# Nanobody mutations at the surface of an eL8/eL30 family protein

The target is a ribosomal protein eL8/eL30/eS12/Gadd45 domain-containing protein from Amylolactobacillus, possibly just one domain of it: MIDNKQKVLNLLGLAQKAGKVISGTEMVAHAIQGKTVNLVLLASDSSENTIKEFAFLSDKFQIQLVSTFSSQEISDALGKKRKVVAVQDRGFSRAMLDKLNKECD

The starting binder is a nanobody: QVQLVESGGGLVQAGGSLRLSCAASGFISGPLIMAWYRQAPGKEREWVAAIFVSDGSAKYADSVKGRFTISRDNAKNTVYLQMNSLKPEDTAVYYCYVQSNRRYWGQGTQVTVSA

Structure prediction before any mutation:
């Protein structure tokens, strides 16, 4: 049995090892506005105001936002405490989104 | 297989009003943002307004603030754009957009504002 959620988290860990992950509320928000990231992961247990702020920002600048992972899940994947991270690589980002959007054919 | 379908576009004189509607043809899992974009001939598509699904709070581009209102009908899963005090500069194809774990775009509806 393959858990697509866990596959995404594994890819996030690989992206970090490849130097393709940035983190932190201010760093990620700036990167969205500069369009220098391809995918944002926002912890699902973030405050409603934080989720709303990143949702509007990501919409305005057309950056994909995913909020299906808890801060614990993101942190475990990265080996560091993180609530907001972004992926700066189209390949990792596409692979992660494909796993998230996968449905039975 | 989900399609967004816009309606309510047309020709209107400056100072007039139009109401755009957008409905999804099927289920969208976990929508976060619903929005309107527009594209005038020869220009890039621009963001117009967005509504945060969870609490209904809205944001607007400066060029439409005070004239346009985005709203949504939870029961019908429909998003609206009320456009008042229309100007010729508002002439564009208007696109509905929904962001969830996927991004969905409508086909667009033409709005033409004559002097």
């Amino acid at each position: 049995m393959i858990d697509n959620k866990q596959k995404v988290l594994n890819l996030l860990g690989l992206a970090q090892k490849a130097g393709k992950v940035i983190s932190g509320t201010e760093m990620v928000a700036h990167a969205i506005q500069g369009k220098t990231v391809n995918l944002v992961l926002l912890a699902s247990d973030s405050s409603e105001n934080t989720i709303k702020e990143f949702a509007f920002l990501s919409d305005k600048f057309q950056i994909q936002l995913v909020s299906t992972f808890s801060s614990q899940e993101i942190s475990d994947a990265l080996g560091k405490k993180r609530k907001v991270v972004a992926v700066q690589d189209r390949g990792f980002s596409r692979a992660m989104l494909d796993k998230l959007n996968k449905e039975c054919d | 297989q989900v399609q967004l379908v816009e309606s309510g576009g047309g020709l209107v004189q400056a100072g007039g009003s139009l109401r755009l509607s957008c409905a999804a043809s099927g289920f969208i899992s976990g929508p976060l943002i619903m929005a309107w974009y527009r594209q005038a001939p020869g220009k890039e598509r621009e963001w117009v307004a967005a509504i945060f699904v969870s609490d209904g709070s809205a944001k607007y581009a400066d060029s439409v603030k005070g004239r346009f209102t985005i709203s949504r009908d939870n029961a019908k899963n429909t998003v609206y754009l009320q456009m008042n005090s229309l100007k010729p500069e508002d002439t564009a194809v208007y696109y509905c957009y929904v962001q969830s774990n996927r991004r969905y775009w409508g086909q667009g509806t033409q709005v033409t504002v004559s002097a």

The site on the target includes a helical stretch from E48 to K60, a loop from Q62 to S67, and residues near the C-terminus. The nanobody faces it with all three CDR loops and with framework residues Y37 and W47. Nanobody positions are numbered sequentially, not by an antibody scheme.

All structures and changes in binding here come from computation, not measurement. Each mutant is compared with the parent, meaning the best design so far.

## The target's loop and the helix around F56

Is Q to N at position 99 likely to make the binder stickier toward the target? No, it is predicted to be less sticky. In the parent, CDR3 residue Q99 hydrogen-bonds to the backbone of target L65. Asparagine has the same amide on a shorter arm, and it bonds to target D59 instead. The pose shifts, and the binder's Y37 and W47 lose their own bonds to D59. Glutamine's reach seems to matter here.

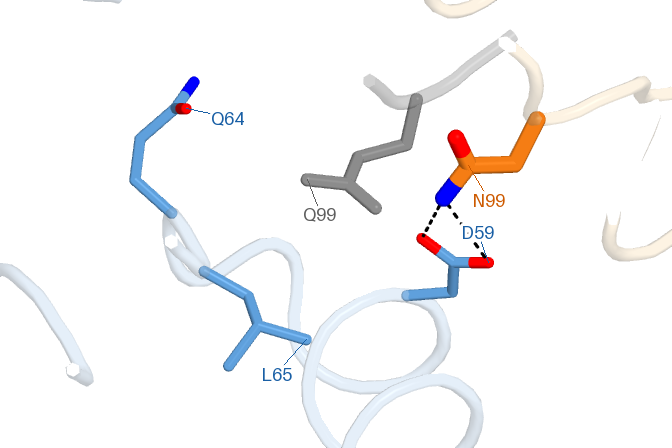
Q to N at position 99 is shown near target D59, Q64 and L65, with the old side chain gray, the new one orange and target residues blue. Each close-up shows one of several predicted models, with close polar atoms joined by dashes; the text follows the consensus of the predictions, so the two can differ.

Would the binder bind better or worse after three CDR2 mutations, I to V at position 51, A to L at position 58 and K to Y at position 59? Far worse, by prediction, with no reliable pose emerging. In the parent, binder K59 lies against target F56, while binder I51 and A58 only graze that ring. The two larger replacements might crowd this area, but the three effects cannot be separated.

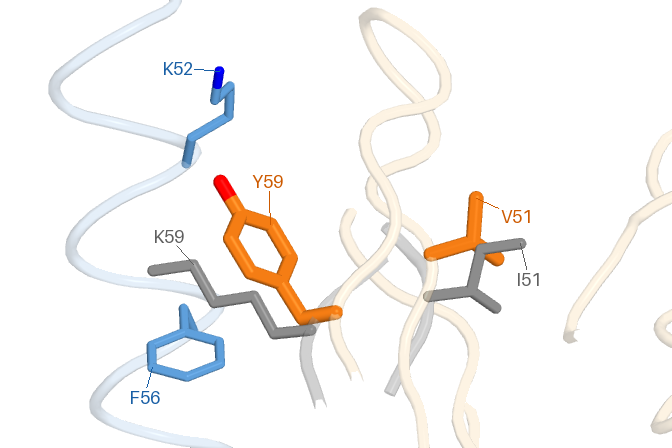
K to Y at position 59 and I to V at position 51 are shown with target K52 and F56.

Does I to Q at position 33 weaken or strengthen predicted binding? It weakens it. This CDR1 isoleucine rests on target A55, F56 and D59. Glutamine trades that packing for a hydrogen bond to the backbone of A55, and the binder's Y37 and W47 lose bonds as well. A polar contact appears to be poor compensation for covering a largely hydrophobic patch.

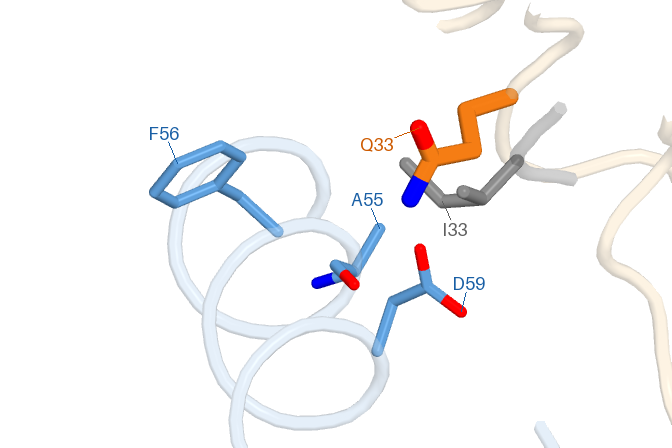
I to Q at position 33 is shown with target A55, F56 and D59.

Are I to Y at position 33, S to G at position 54 and D to S at position 55 likely to make the binder stickier? No, it is likely far less sticky, and the model cannot place it with confidence. The mutations replace the isoleucine on target A55 and F56, the CDR2 serine that bonds to target E48, and the CDR2 aspartate that pairs with target K52. Removing that aspartate's charge could ease repulsion from E48, but any benefit is hidden in the combined loss.

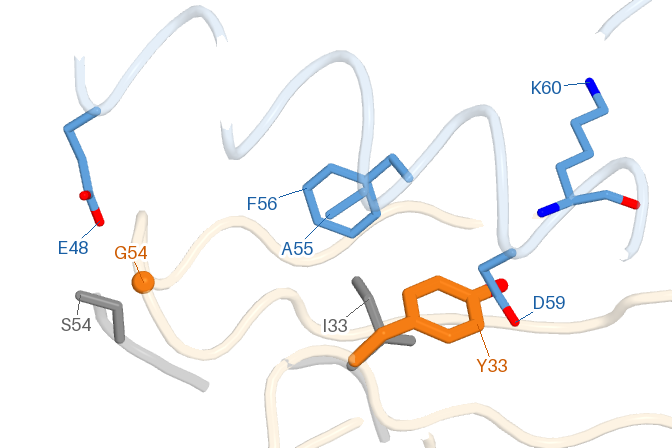
I to Y at position 33 and S to G at position 54 are overlaid on the parent's pose beside target E48, A55, F56, D59 and K60.

Would the binder bind better or worse after K to P at position 59? Much worse, the prediction says, and no convincing complex forms. The lysine's long side chain lies against target F56. Proline lacks that reach, restricts the backbone and cannot donate a backbone hydrogen bond, so it may distort the strand at the end of CDR2.

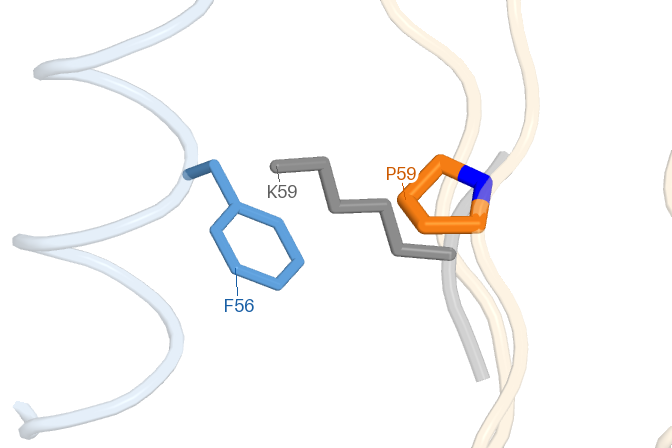
K to P at position 59 is shown with target F56.

## Around target D59

Does Y to K at position 97 weaken or strengthen binding? Neither, as predicted binding holds about steady. The CDR3 tyrosine packs against target D59 and Q62, whereas lysine forms a salt bridge with D59. Meanwhile, the binder's Y37 and R103 lose hydrogen bonds to Q62. The new charge pair may simply offset what is given up.

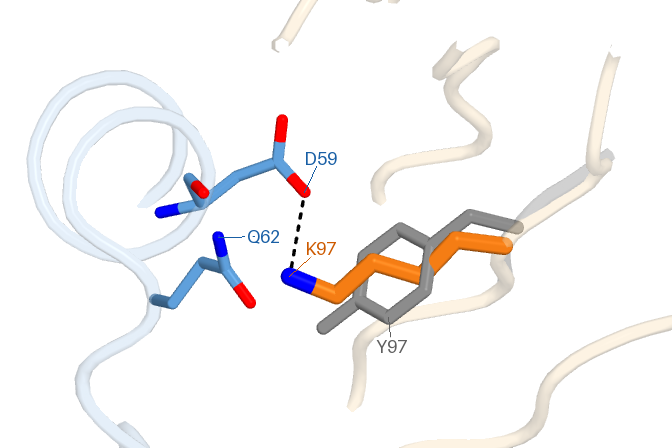
Y to K at position 97 is shown with target D59 and Q62.

Is I to H at position 33 likely to make the binder stickier? No, it is expected to be far less sticky, with no dependable pose. Histidine puts a flat, polar ring where isoleucine fits against target A55, F56 and D59. Together with the glutamine mutant, this suggests that the position needs a compact hydrophobic side chain.

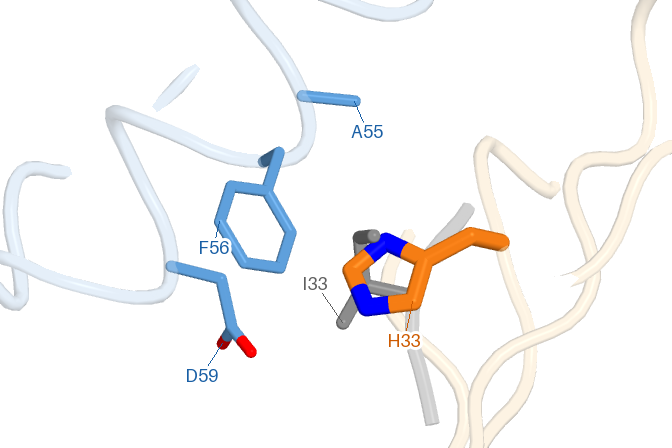
I to H at position 33 is shown with target A55, F56 and D59.

## The edges of the CDR loops

Would the binder bind better or worse after I to V at position 51, S to K at position 54 and S to H at position 100? Better, by prediction, and this mutant becomes the parent with all three mutations. Binder V51 grazes target F56 as isoleucine did, and H100 in CDR3 keeps the backbone hydrogen bond to target Q64. Binder K54 gives up serine's bond to target E48 and hardly touches it, though a positive charge near that acid may help.

Elsewhere, the binder's Y37 gains a bond to the backbone of target K60 and loses one to the D59 side chain, while binder Q99 settles against target Q64. No single mutation can be given the credit.

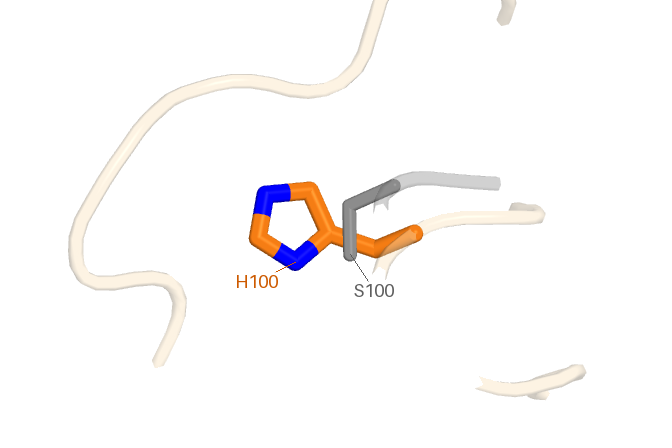
S to H at position 100 is shown, with no target residue close enough to be drawn.

Does K to D at position 59 weaken or strengthen binding? Neither, for the prediction is about the same and the lysine stays. Aspartate still packs against target F56 despite the reversed charge. Positive charge therefore seems dispensable here, and proline's earlier effect more plausibly comes from the backbone.

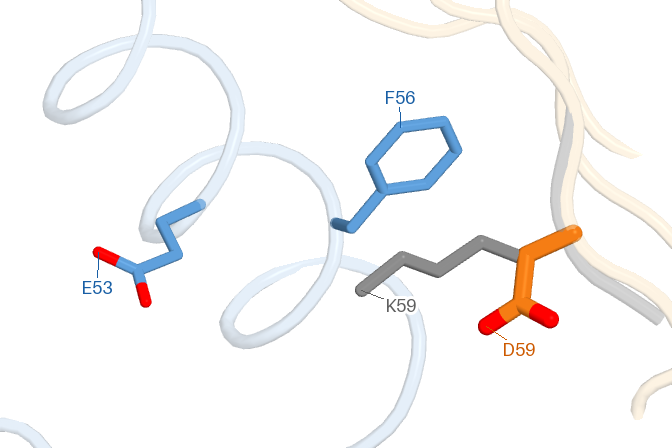
K to D at position 59 is shown with target E53 and F56.

Is L to V at position 32 likely to make the binder stickier? No, likely less sticky. The CDR1 leucine reaches target A55, but the shorter valine makes no lasting contact with the target. The binder's H100 also loses its backbone bond to target Q64. Being hydrophobic is apparently not enough when the side chain falls short of the surface.

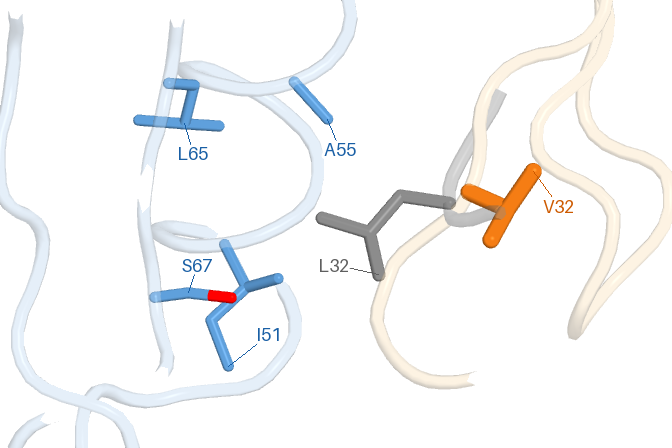
L to V at position 32 is shown with target I51, A55, L65 and S67.

Would the binder bind better or worse after K to A at position 54, A to T at position 58 and R to G at position 102? Far worse, according to the model. These CDR2 and CDR3 positions make only glancing contact before and after, so their direct contacts do not explain the drop. Binder Q99, however, loses its packing on target Q64 and its bond to the backbone of L65. Glycine might loosen CDR3, and removing two positive charges might matter near the target's acids, but neither idea is tested alone.

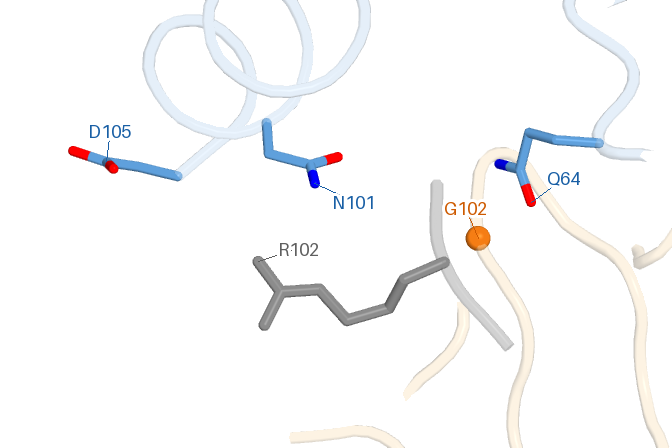
R to G at position 102 is shown with target Q64, N101 and D105.

## The helix face and the neighborhood of CDR3

Do F to K at position 52, K to Y at position 59 and N to S at position 101 weaken or strengthen predicted binding? They weaken it greatly, leaving no trustworthy pose. In the parent, CDR2 residue F52 spreads over target I51, K52, A55 and F56, binder K59 touches F56, and binder N101 touches target C104. Replacing the broad ring with a positive charge beside target K52 is a plausible cause. Yet tyrosine at position 59 also appears in an earlier mutant with no reliable pose, so the cause stays open.

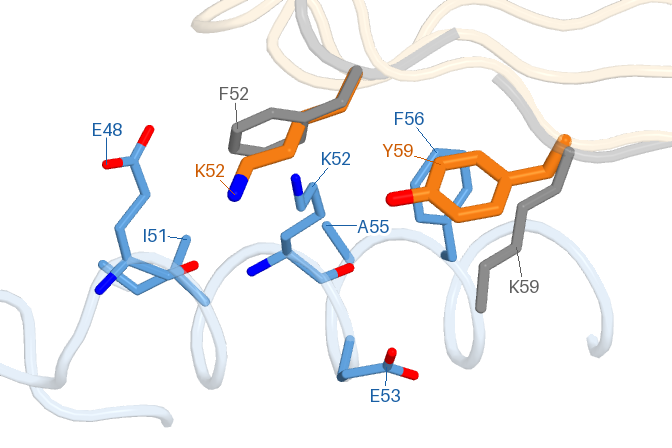
F to K at position 52 and K to Y at position 59 are overlaid on the parent's pose beside target E48, I51, K52, E53, A55 and F56.

Are I to D at position 33, A to G at position 35 and Y to Q at position 97 likely to make the binder stickier? No, it is predicted to be much less sticky, and its placement is uncertain. All three original residues lie by target D59, though the CDR1 alanine only brushes it. Aspartate at position 33 would both give up hydrophobic packing and put a negative charge beside that acid. This fits the other results at position 33, although the two accompanying mutations may contribute.

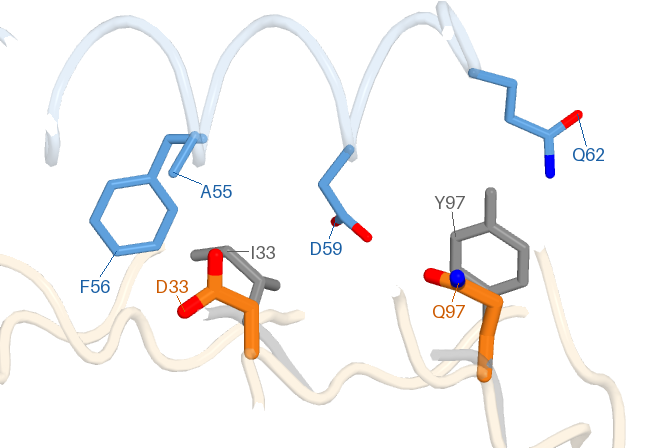
I to D at position 33 and Y to Q at position 97 are overlaid on the parent's pose beside target A55, F56, D59 and Q62.

Would the binder bind better or worse after Y to F at position 97? Neither, it should be similar, and the tyrosine is kept. Phenylalanine preserves the packing on target D59 and also touches Q62. The hydroxyl seems to add little, and the lysine mutant suggests that even the ring can be exchanged for another long side chain.

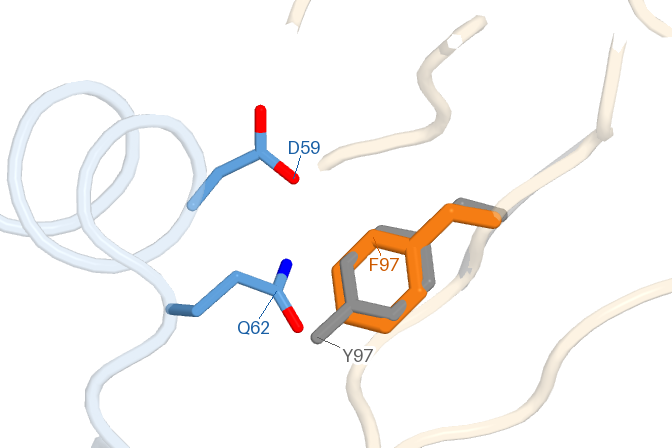
Y to F at position 97 is shown with target D59 and Q62.

Do F to Y at position 52, A to R at position 58 and R to Y at position 102 weaken or strengthen predicted binding? They weaken it. Binder Y52 keeps phenylalanine's contacts along the helix and adds a hydrogen bond to target E48, while positions 58 and 102 remain peripheral. But binder Q99 loses its bond to the backbone of target I63 and its packing on Q64. The loss may arise at CDR3, so this mutant does not settle the value of Y52 alone.

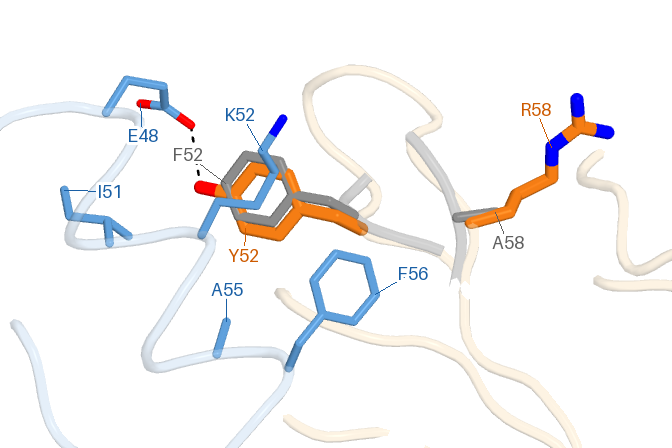
F to Y at position 52 and A to R at position 58 are shown with target E48, I51, K52, A55 and F56.

Is N to L at position 101 likely to make the binder stickier? Yes, likely stickier, and the mutation is kept. The CDR3 asparagine touches target C104. Leucine instead packs against target L100 and N101, and its backbone bonds to target Q64, as the binder's H100 loses its own bond there. Binder Q99 also rearranges, trading the backbone of target L65 for that of S58. A nonpolar side chain probably suits the hydrophobic surface that L100 offers on the target's C-terminal helix.

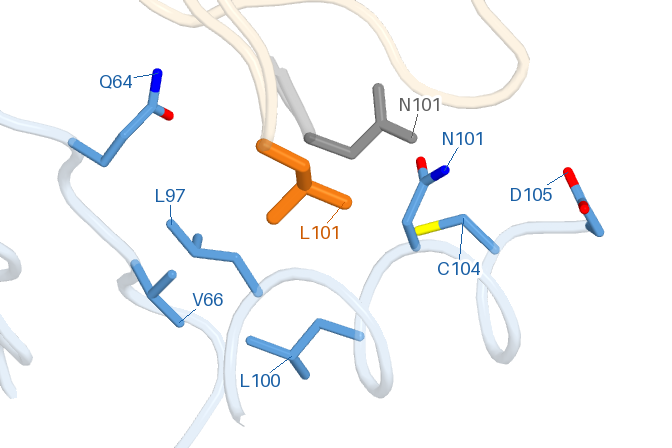
N to L at position 101 is shown with target Q64, V66, L97, L100, N101, C104 and D105.

## What this target wants from a binder

The best design carries I to V at position 51, S to K at position 54, S to H at position 100 and N to L at position 101. It is predicted to bind far better than the starting nanobody, with a confidently modelled interface: QVQLVESGGGLVQAGGSLRLSCAASGFISGPLIMAWYRQAPGKEREWVAAVFVKDGSAKYADSVKGRFTISRDNAKNTVYLQMNSLKPEDTAVYYCYVQHLRRYWGQGTQVTVSA

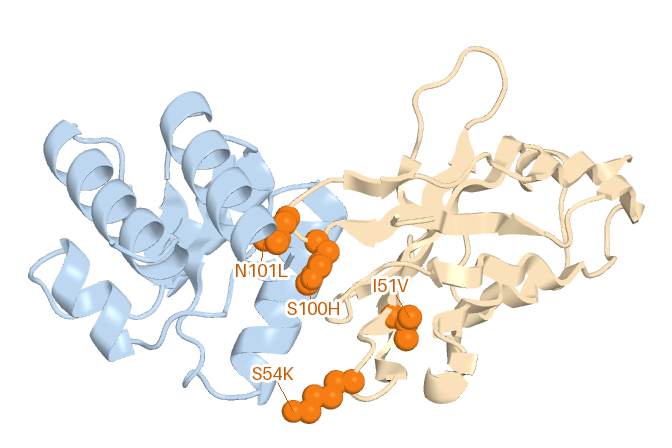
The whole final complex is shown with the target pale blue, the binder pale orange and the side chains that differ from the start as orange spheres.

The predictions favor a hydrophobic center over target A55 and F56, made of the binder's L32, I33 and F52. Position 32 needs leucine's reach, and position 33 does best with isoleucine. The ring at position 52 covers much of the helix face, though it is never changed alone.

Polar contacts surround that center. In the final model, binder K54 pairs with target E48 and binder D55 with target K52, while framework residues Y37 and W47 hold the target's D59 to Q62 region. In CDR3, the predictions favor a full-length glutamine at position 99 to reach the target's backbone, and leucine at position 101 against target L100. There is more freedom at binder position 97, which accepts Y, F or K, and at position 59, which accepts K or D.

The predictions argue against polar residues at binder position 33, shorter side chains at 32 and 99, and proline at 59. Tyrosine at 59 and replacements at 58 or 102 also call for caution, though they appear only in combinations. A new hydrogen bond or salt bridge is not enough for a predicted gain when existing packing or CDR3's hold on the target's loop is lost along the way.